User: The target is 1,4-dihydroxy-2-naphthoyl-CoA hydrolase from Planctomycetia.

Target sequence: MNKPDVFSVQRRVEFCETDAAGIVHFAAFFPWMESAEHALLRSLGISVLPRHRDDTKPLTWPRVSAQCDYLSAARFEDELTVDVSVRNIGRSSVTYRFTFRCGDRMLARGQVVSVCCELADHGKLTKAPIPDSIRDALSRFLDAPESPQDSPDQPSV

Starting minibinder sequence: GVEFLDARVKSHRGSNGKLYRYVRVIYKDKNGERRVRFFYIPPSSKLSDEELIKKAKEQIEADN

Modelled complex:
């Protein structure tokens, strides 16, 4: 039985990410998910920005949706572990899942859908199928459910 | 079922000056547990607040 690889990044909650009481503002999770997605892609050698070109058409990954379930408060100075997995790989889209933890305490669960696009000659983005090499690399992190969910604290899809 | 307790569009200006718009939904899931979910609203969105809230609730219902 193969377990998917787990990708994790660490981050410390900074004061600018908190309200006056030192509690993390909900909107902070959106840029945190973006940063974690980019870190996974970078670790796989997948370009995030088209300006660093190779000989092929540059790819970019616009996010078309993002959502986050907030479970427990995070505070200034908390050391967070952000676990990133892949829920689904479509023809041109990737659904990422994010788990935010402080030690054993689960703080939030997020989801982002990003779409593979090519940068056209006149700067327009066009949807493109995910190249096989990238699909294979992301598949190492694929953690899709095979049966009905049996844990009430995990969202389906 | 899901029981919706509050749903509204909110804004927050981050420390970088960027305005983040989102839908916040507070609800009880099928097990009676209170949950809070946020849905990011891109600046290019043309949907009304009412439409955004409707879509957010539909996603939560589909997930439960």
């Amino acid at each position: 039985m193969n377990k998917p690889d787990v990708f994790s990044v660490q981050r410390r909650v900074e004061f600018c990410e908190t309200d006056a009481a030192g509690i993390v503002h909900f909107a902070a999770f959106f840029p945190w998910m973006e940063s974690a997605e980019h870190a996974l892609l970078r670790s796989l050698g997948i370009s995030v920005l088209p300006r660093h070109r190779d000989d092929t058409k540059p790819l970019t990954w616009p996010r078309v949706s993002a959502q986050c379930d907030y479970l427990s408060a995070a505070r200034f100075e908390d050391e967070l572990t952000v676990d990133v997995s892949v829920r689904n790989i479509g023809r041109s889209s990737v659904t990422y899942r994010f788990t935010f933890r402080c030690g054993d305490r689960m703080l939030a669960r997020g989801q982002v859908v990003s779409v593979c696009c090519e940068l056209a000659d006149h700067g327009k983005l066009t949807k493109a199928p995910i190249p096989d090499s990238i699909r294979d690399a992301l598949s190492r992190f694929l953690d899709a459910p095979e049966s009905p969910q049996d844990s009430p604290d995990q969202p389906s899809v | 079922g899901v029981e919706f307790l509050d749903a509204r569009v909110k804004s927050h200006r981050g420390s970088n000056g960027k305005l983040y718009r989102y839908v916040r939904v507070i609800y009880k899931d099928k097990n009676g547990e209170r949950r809070v979910r946020f849905f990011y609203i891109p600046p290019s969105s043309k949907l009304s607040d009412e439409e955004l809230i409707k879509k957010a609730k539909e996603q939560i219902e589909a997930d439960n």

All structures and effects on binding here are computed judgments from a model of the complex, not measurements.

Briefly: F38I in the binder, and predicted binding?

Advisor: Improves it. Position 38, on the binder's third strand, keeps its backbone hydrogen bond to target C68. Like phenylalanine, isoleucine touches target F26, F30 and Y70, but it also nestles against C68, so a compact, branched side chain may fit this hydrophobic patch better. Elsewhere, binder Y27 gains a hydrogen bond to target D69, and binder R35 meets target L71. This mutant becomes the parent.

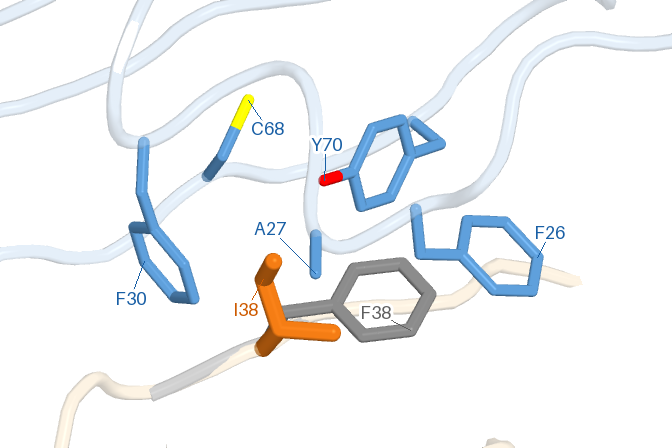
F38I near target F26, F30, C68 and Y70, with the old side chain gray, the new one orange and target residues blue. The close-ups each come from a single predicted structure, whose polar contacts are dashed; only those that persist from model to model count as bonds in the text.

User: Is the R24L+R37E mutant going to bind the target worse?

Advisor: Yes, far worse by prediction, with no reliable placement on the target. In the parent, binder R24 lies against target F26, while R37 forms a salt bridge with target D69 and a hydrogen bond to Q67. Glutamate could repel D69, though neither mutation is isolated.

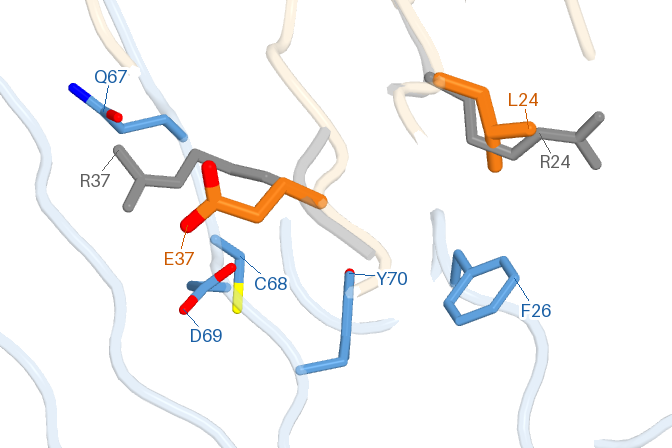
R24L+R37E laid onto the parent's pose, near target F26, Q67 and D69.

User: Does Y22Q+R37V weaken the interaction?

Advisor: Yes, it is predicted to weaken it greatly, leaving the binder's position uncertain. Binder Y22, on the second strand, normally covers target A27 and F30. Glutamine lacks that aromatic surface, and valine at 37 cannot pair with target D69. Either loss could matter.

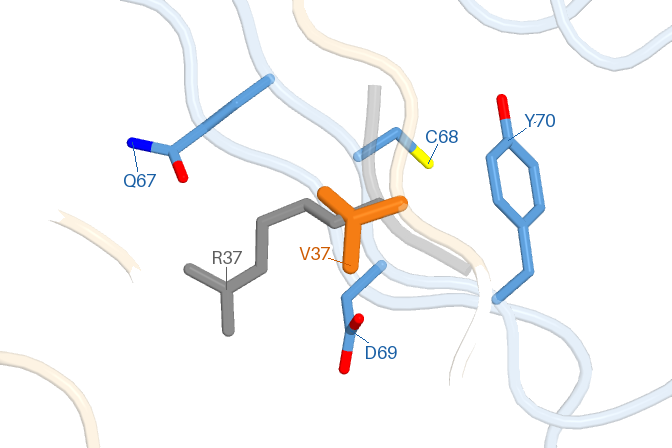
R37V laid onto the parent's pose, near target Q67 and D69.

User: Would ordering Q59H give me a better binder than I have now?

Advisor: No, a worse binder is expected. Q59, in the binder's helix, only grazes target Q67, whereas histidine rests against it and forms a hydrogen bond. Those gains don't explain the decline. Binder K18 does come close to target R63, and their like charges may be a cost.

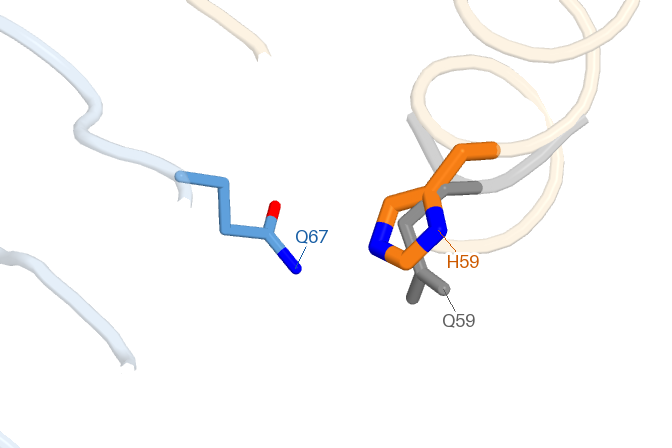
Q59H beside target Q67.

User: Briefly: H12F+R24K+F39Y and binding?

Advisor: No real effect is predicted, so the parent stays. On the binder's first strand, F12 keeps histidine's contacts with target H25 and A27 and adds A28. The conservative K24 and Y39 still touch target F26 and Q67, respectively. Binder S15 leaves target C16, and binder Y27 and R37 lose their hydrogen bonds to target D69 and Q67, so gains and losses may cancel.

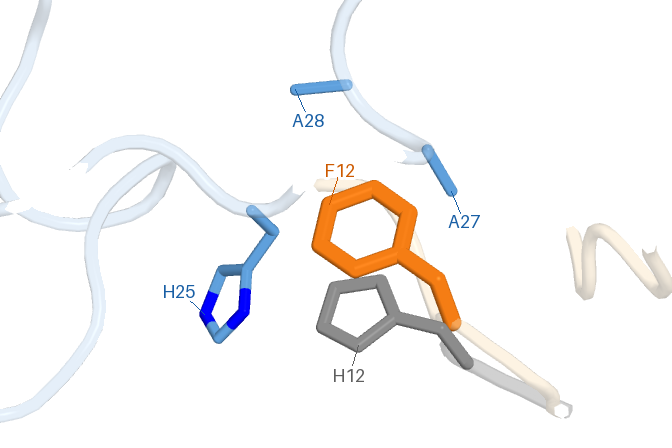
H12F near target H25, A27 and A28.

User: Is V36F+I38F+F39S going to bind worse?

Advisor: Yes, worse in the model. Binder V36 sits against target F26 and Y70, but phenylalanine keeps only the backbone hydrogen bond to Y70. F38 gives up isoleucine's contacts with target F30 and C68, and S39 merely brushes the target. The hydrogen bonds from binder Y27 and R37 also go. Two neighboring rings may fit this patch poorly.

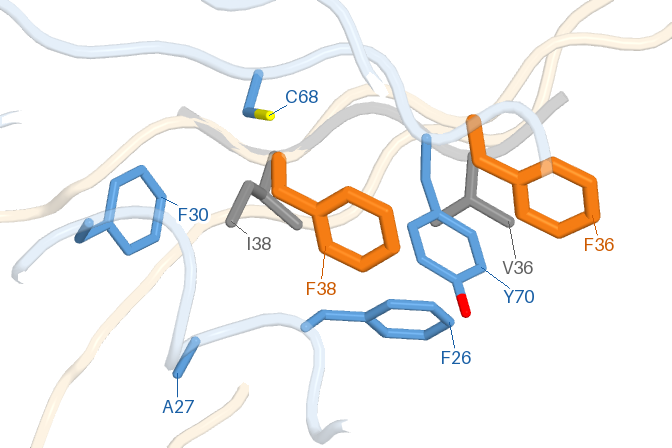
V36F and I38F near target F26, F30, C68 and Y70.

User: Does F39S alone weaken the interaction?

Advisor: No, the predicted interaction is essentially unaffected, and the parent is kept. Serine only skims target A66 and Q67, where phenylalanine leans on Q67. The binder shifts, with its H12 and S15 losing their target contacts. The ring at 39 seems dispensable, which points toward positions 36 and 38 for the previous decline.

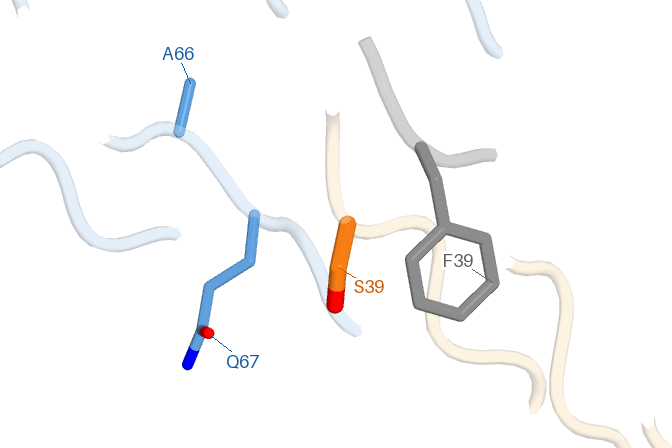
F39S near target A66 and Q67.

User: Would ordering G14L+V36M give me a better binder?

Advisor: Yes, a better binder by prediction. Binder G14 has no lasting target contact, while leucine reaches target A27, A28 and P31. M36 retains valine's contacts with target F26 and Y70, and binder H12 gains a hydrogen bond to target H25. Covering the small nonpolar residues is a plausible source of the gain, but methionine may contribute. Both mutations join the parent.

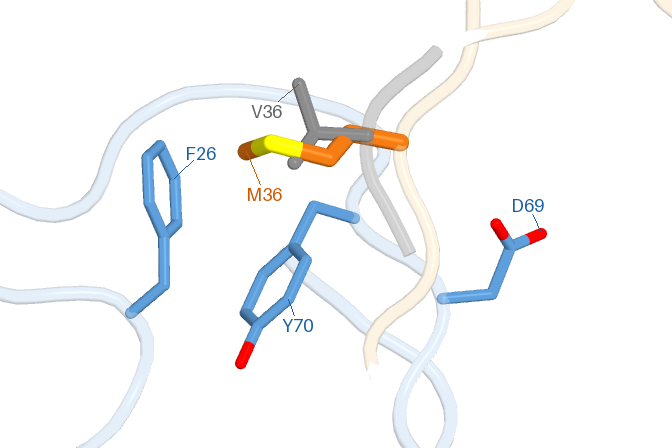
V36M near target F26, D69 and Y70.

User: Briefly: L14N+S44D and binding?

Advisor: Impairs it severely in the prediction, and no convincing complex forms. Asparagine replaces the leucine covering target A27, A28 and P31 with a polar group. S44, in a binder loop, has no consistent target contact to lose. That makes position 14 the likelier cause, though the added negative charge could matter too.

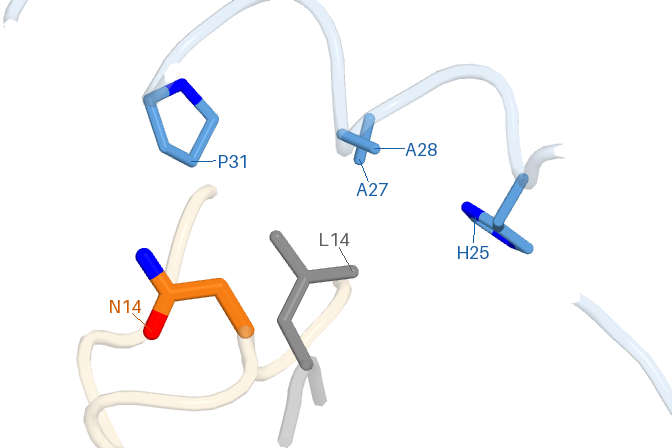
L14N near target H25, A27, A28 and P31.

User: Is H12N+Y22K+R35M going to bind worse?

Advisor: Yes, it is expected to bind far worse, and the model cannot dock it with confidence. In the parent, binder H12 hydrogen-bonds to target H25, Y22 covers target A27 and F30, and R35 touches target L71. Lysine at 22 would bring charge to a nonpolar surface, but all three mutations could share the blame.

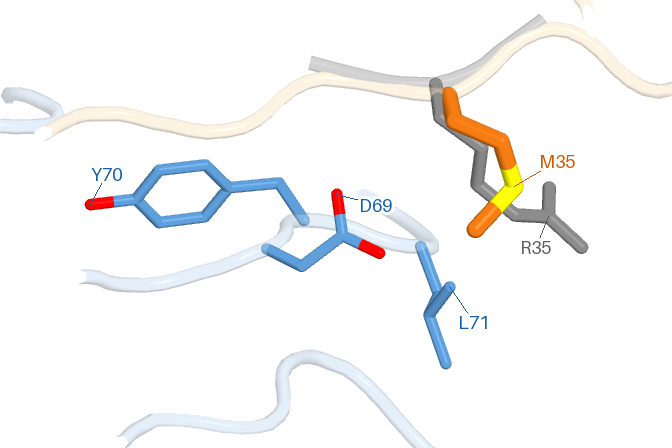
R35M laid onto the parent's pose, near target D69, Y70 and L71.

User: Does R37V by itself weaken the interaction?

Advisor: Yes, it weakens the predicted interaction. Valine still touches target D69 but loses arginine's salt bridge to it and the hydrogen bond to target Q67. Binder Y27 also lets go of D69. Binder R35 leaves target L71 to pair with D69 instead, but approaches the like-charged target R109, so the substitute bridge apparently falls short.

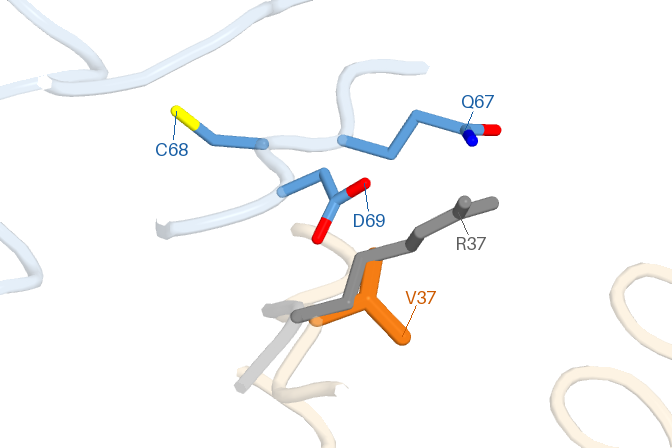
R37V near target Q67, C68 and D69.

User: Would ordering Y27F+M36I+Y40K give me a better binder?

Advisor: No, a far worse one is predicted, with no trustworthy binding mode. F27 lacks the hydroxyl that bonds to target D69, and I36 alters the side chain facing target F26 and Y70. K40 swaps the ring lying against target F30 and A66 for a flexible, charged chain. Their effects can't be separated here.

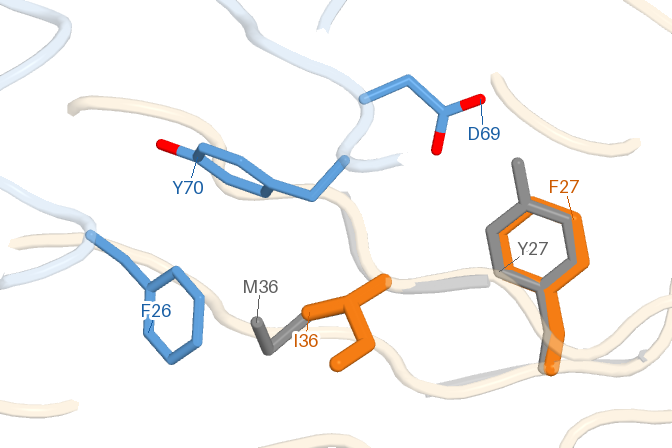
Y27F and M36I laid onto the parent's pose, near target F26, D69 and Y70.

User: Briefly: K10R+Y27F+Y40W and binding?

Advisor: Improves it, according to the model. W40 keeps tyrosine's contacts with target F30 and A66, including the backbone hydrogen bond to A66, and extends to target R63 and S65. Neither lysine nor arginine at binder position 10 steadily touches the target. F27 loses the bond to target D69, while binder R35 leaves target L71 and R37 drops its hydrogen bond to target Q67. The broader ring probably outweighs those losses, though it isn't tested alone. All three mutations are carried forward.

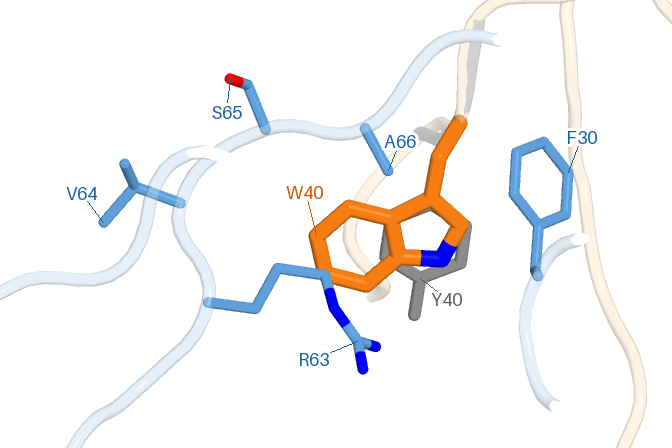
Y40W near target F30, R63, S65 and A66.

User: Is M36L+R37A going to bind worse?

Advisor: Yes, far worse by prediction. L36 preserves methionine's contacts with target F26 and Y70, but A37 hardly reaches the target and cannot form the salt bridge with D69. Binder Y22 also slips from target A27 and F30 toward F26. The missing charge fits the R37V result, though leucine may add to the damage.

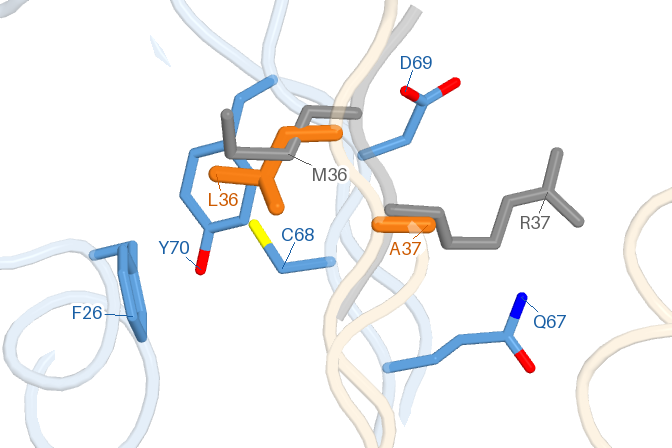
M36L+R37A near target F26, D69 and Y70.

User: Does Y22V weaken the interaction?

Advisor: Yes, the modelled interaction weakens sharply. Valine loses tyrosine's hold on target A27 and F30 and only grazes F26. The binder shifts, pulling its H12 off target H25 and its L14 off target A27. Since valine is nonpolar too, the ring's size and shape seem to matter, perhaps by steadying the neighboring contacts.

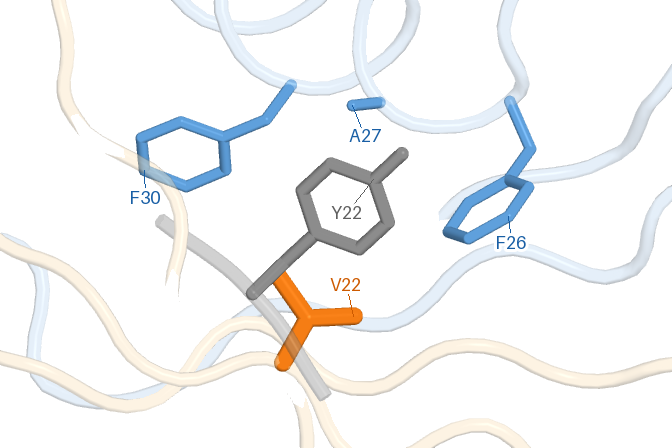
Y22V near target F26, A27 and F30.

User: Would ordering M36H+F39R+W40Y give me a better binder?

Advisor: No, the prediction is a worse binder. H36 keeps the contacts with target F26 and Y70, though it is more polar than methionine. R39 trades the ring's contact with target Q67 for a hydrogen bond, and Y40 no longer reaches target R63 and S65. This is consistent with tryptophan helping, without singling it out.

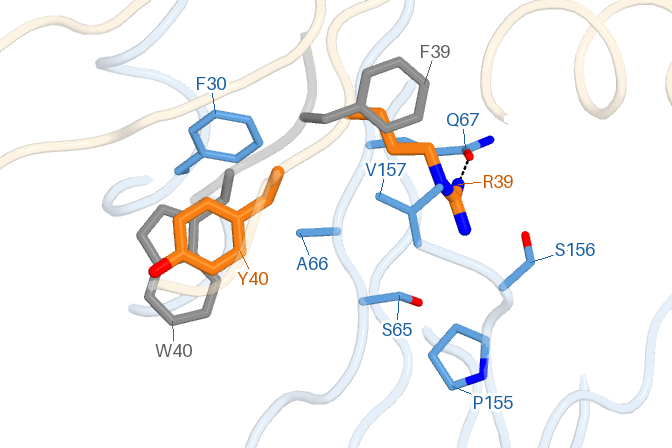
F39R and W40Y near target F30, S65, A66 and Q67.

User: Briefly: M36I+I38Q+F39E and binding?

Advisor: Impairs it heavily, by prediction. I36 loses side-chain contact with target Y70, and E39 scarcely touches Q67. Q38 gains a hydrogen bond to target Y70 but loses side-chain contact with C68 and sets a polar amide against F26 and F30. Burying that amide may be costly, as may the new charge near target D69.

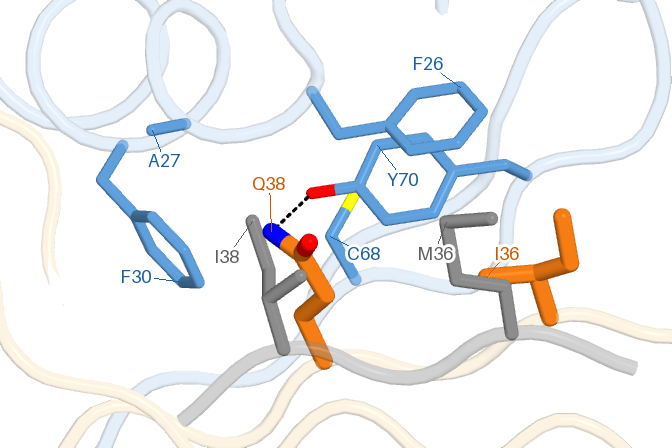
M36I and I38Q near target F26, F30, C68 and Y70.

User: Is R37F going to bind worse?

Advisor: Yes, it is predicted to bind worse. Phenylalanine still rests on target D69 but forms no salt bridge. As with valine, nonpolar contact doesn't seem to replace the positive charge.

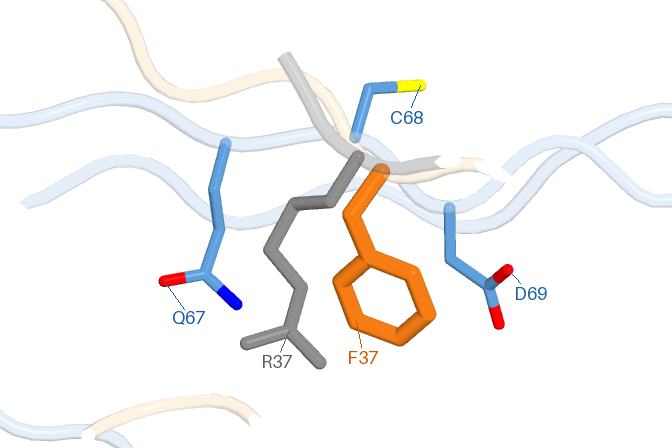
R37F near target Q67, C68 and D69.

User: Which design comes out best, and what does this target want?

Advisor: The best is the current parent, K10R+G14L+Y27F+V36M+F38I+Y40W relative to the start. It has a confidently modelled interface and far better predicted binding than the starting design.

Final sequence: GVEFLDARVRSHRLSNGKLYRYVRVIFKDKNGERRMRIFWIPPSSKLSDEELIKKAKEQIEADN

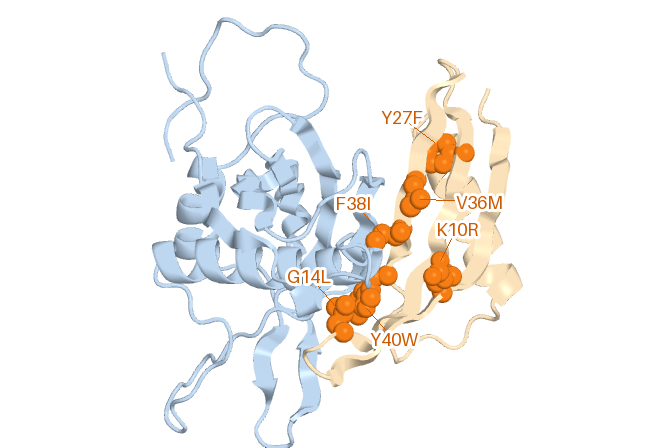
The final complex, with the target pale blue, the binder pale orange and side chains that differ from the start as orange spheres.

The predictions favor a binder strand whose positions 36, 38 and 40 pair through the backbone with target Y70, C68 and A66. Their side chains cover the hydrophobic patch around target F26 and F30, with isoleucine preferred at 38 and the best design carrying methionine at 36 and tryptophan at 40. They also favor arginine at binder 37 facing target D69, tyrosine at 22 over target A27 and F30, and probably leucine at 14 over target A27, A28 and P31. Binder position 39 is more forgiving, and the hydroxyl at 27 appears expendable.

They argue against removing the positive charge at 37 or the ring at 22 and, less certainly because those mutations come in groups, against polar or charged side chains at 14, 38 and 40. An extra hydrogen bond alone is no assurance of better predicted binding.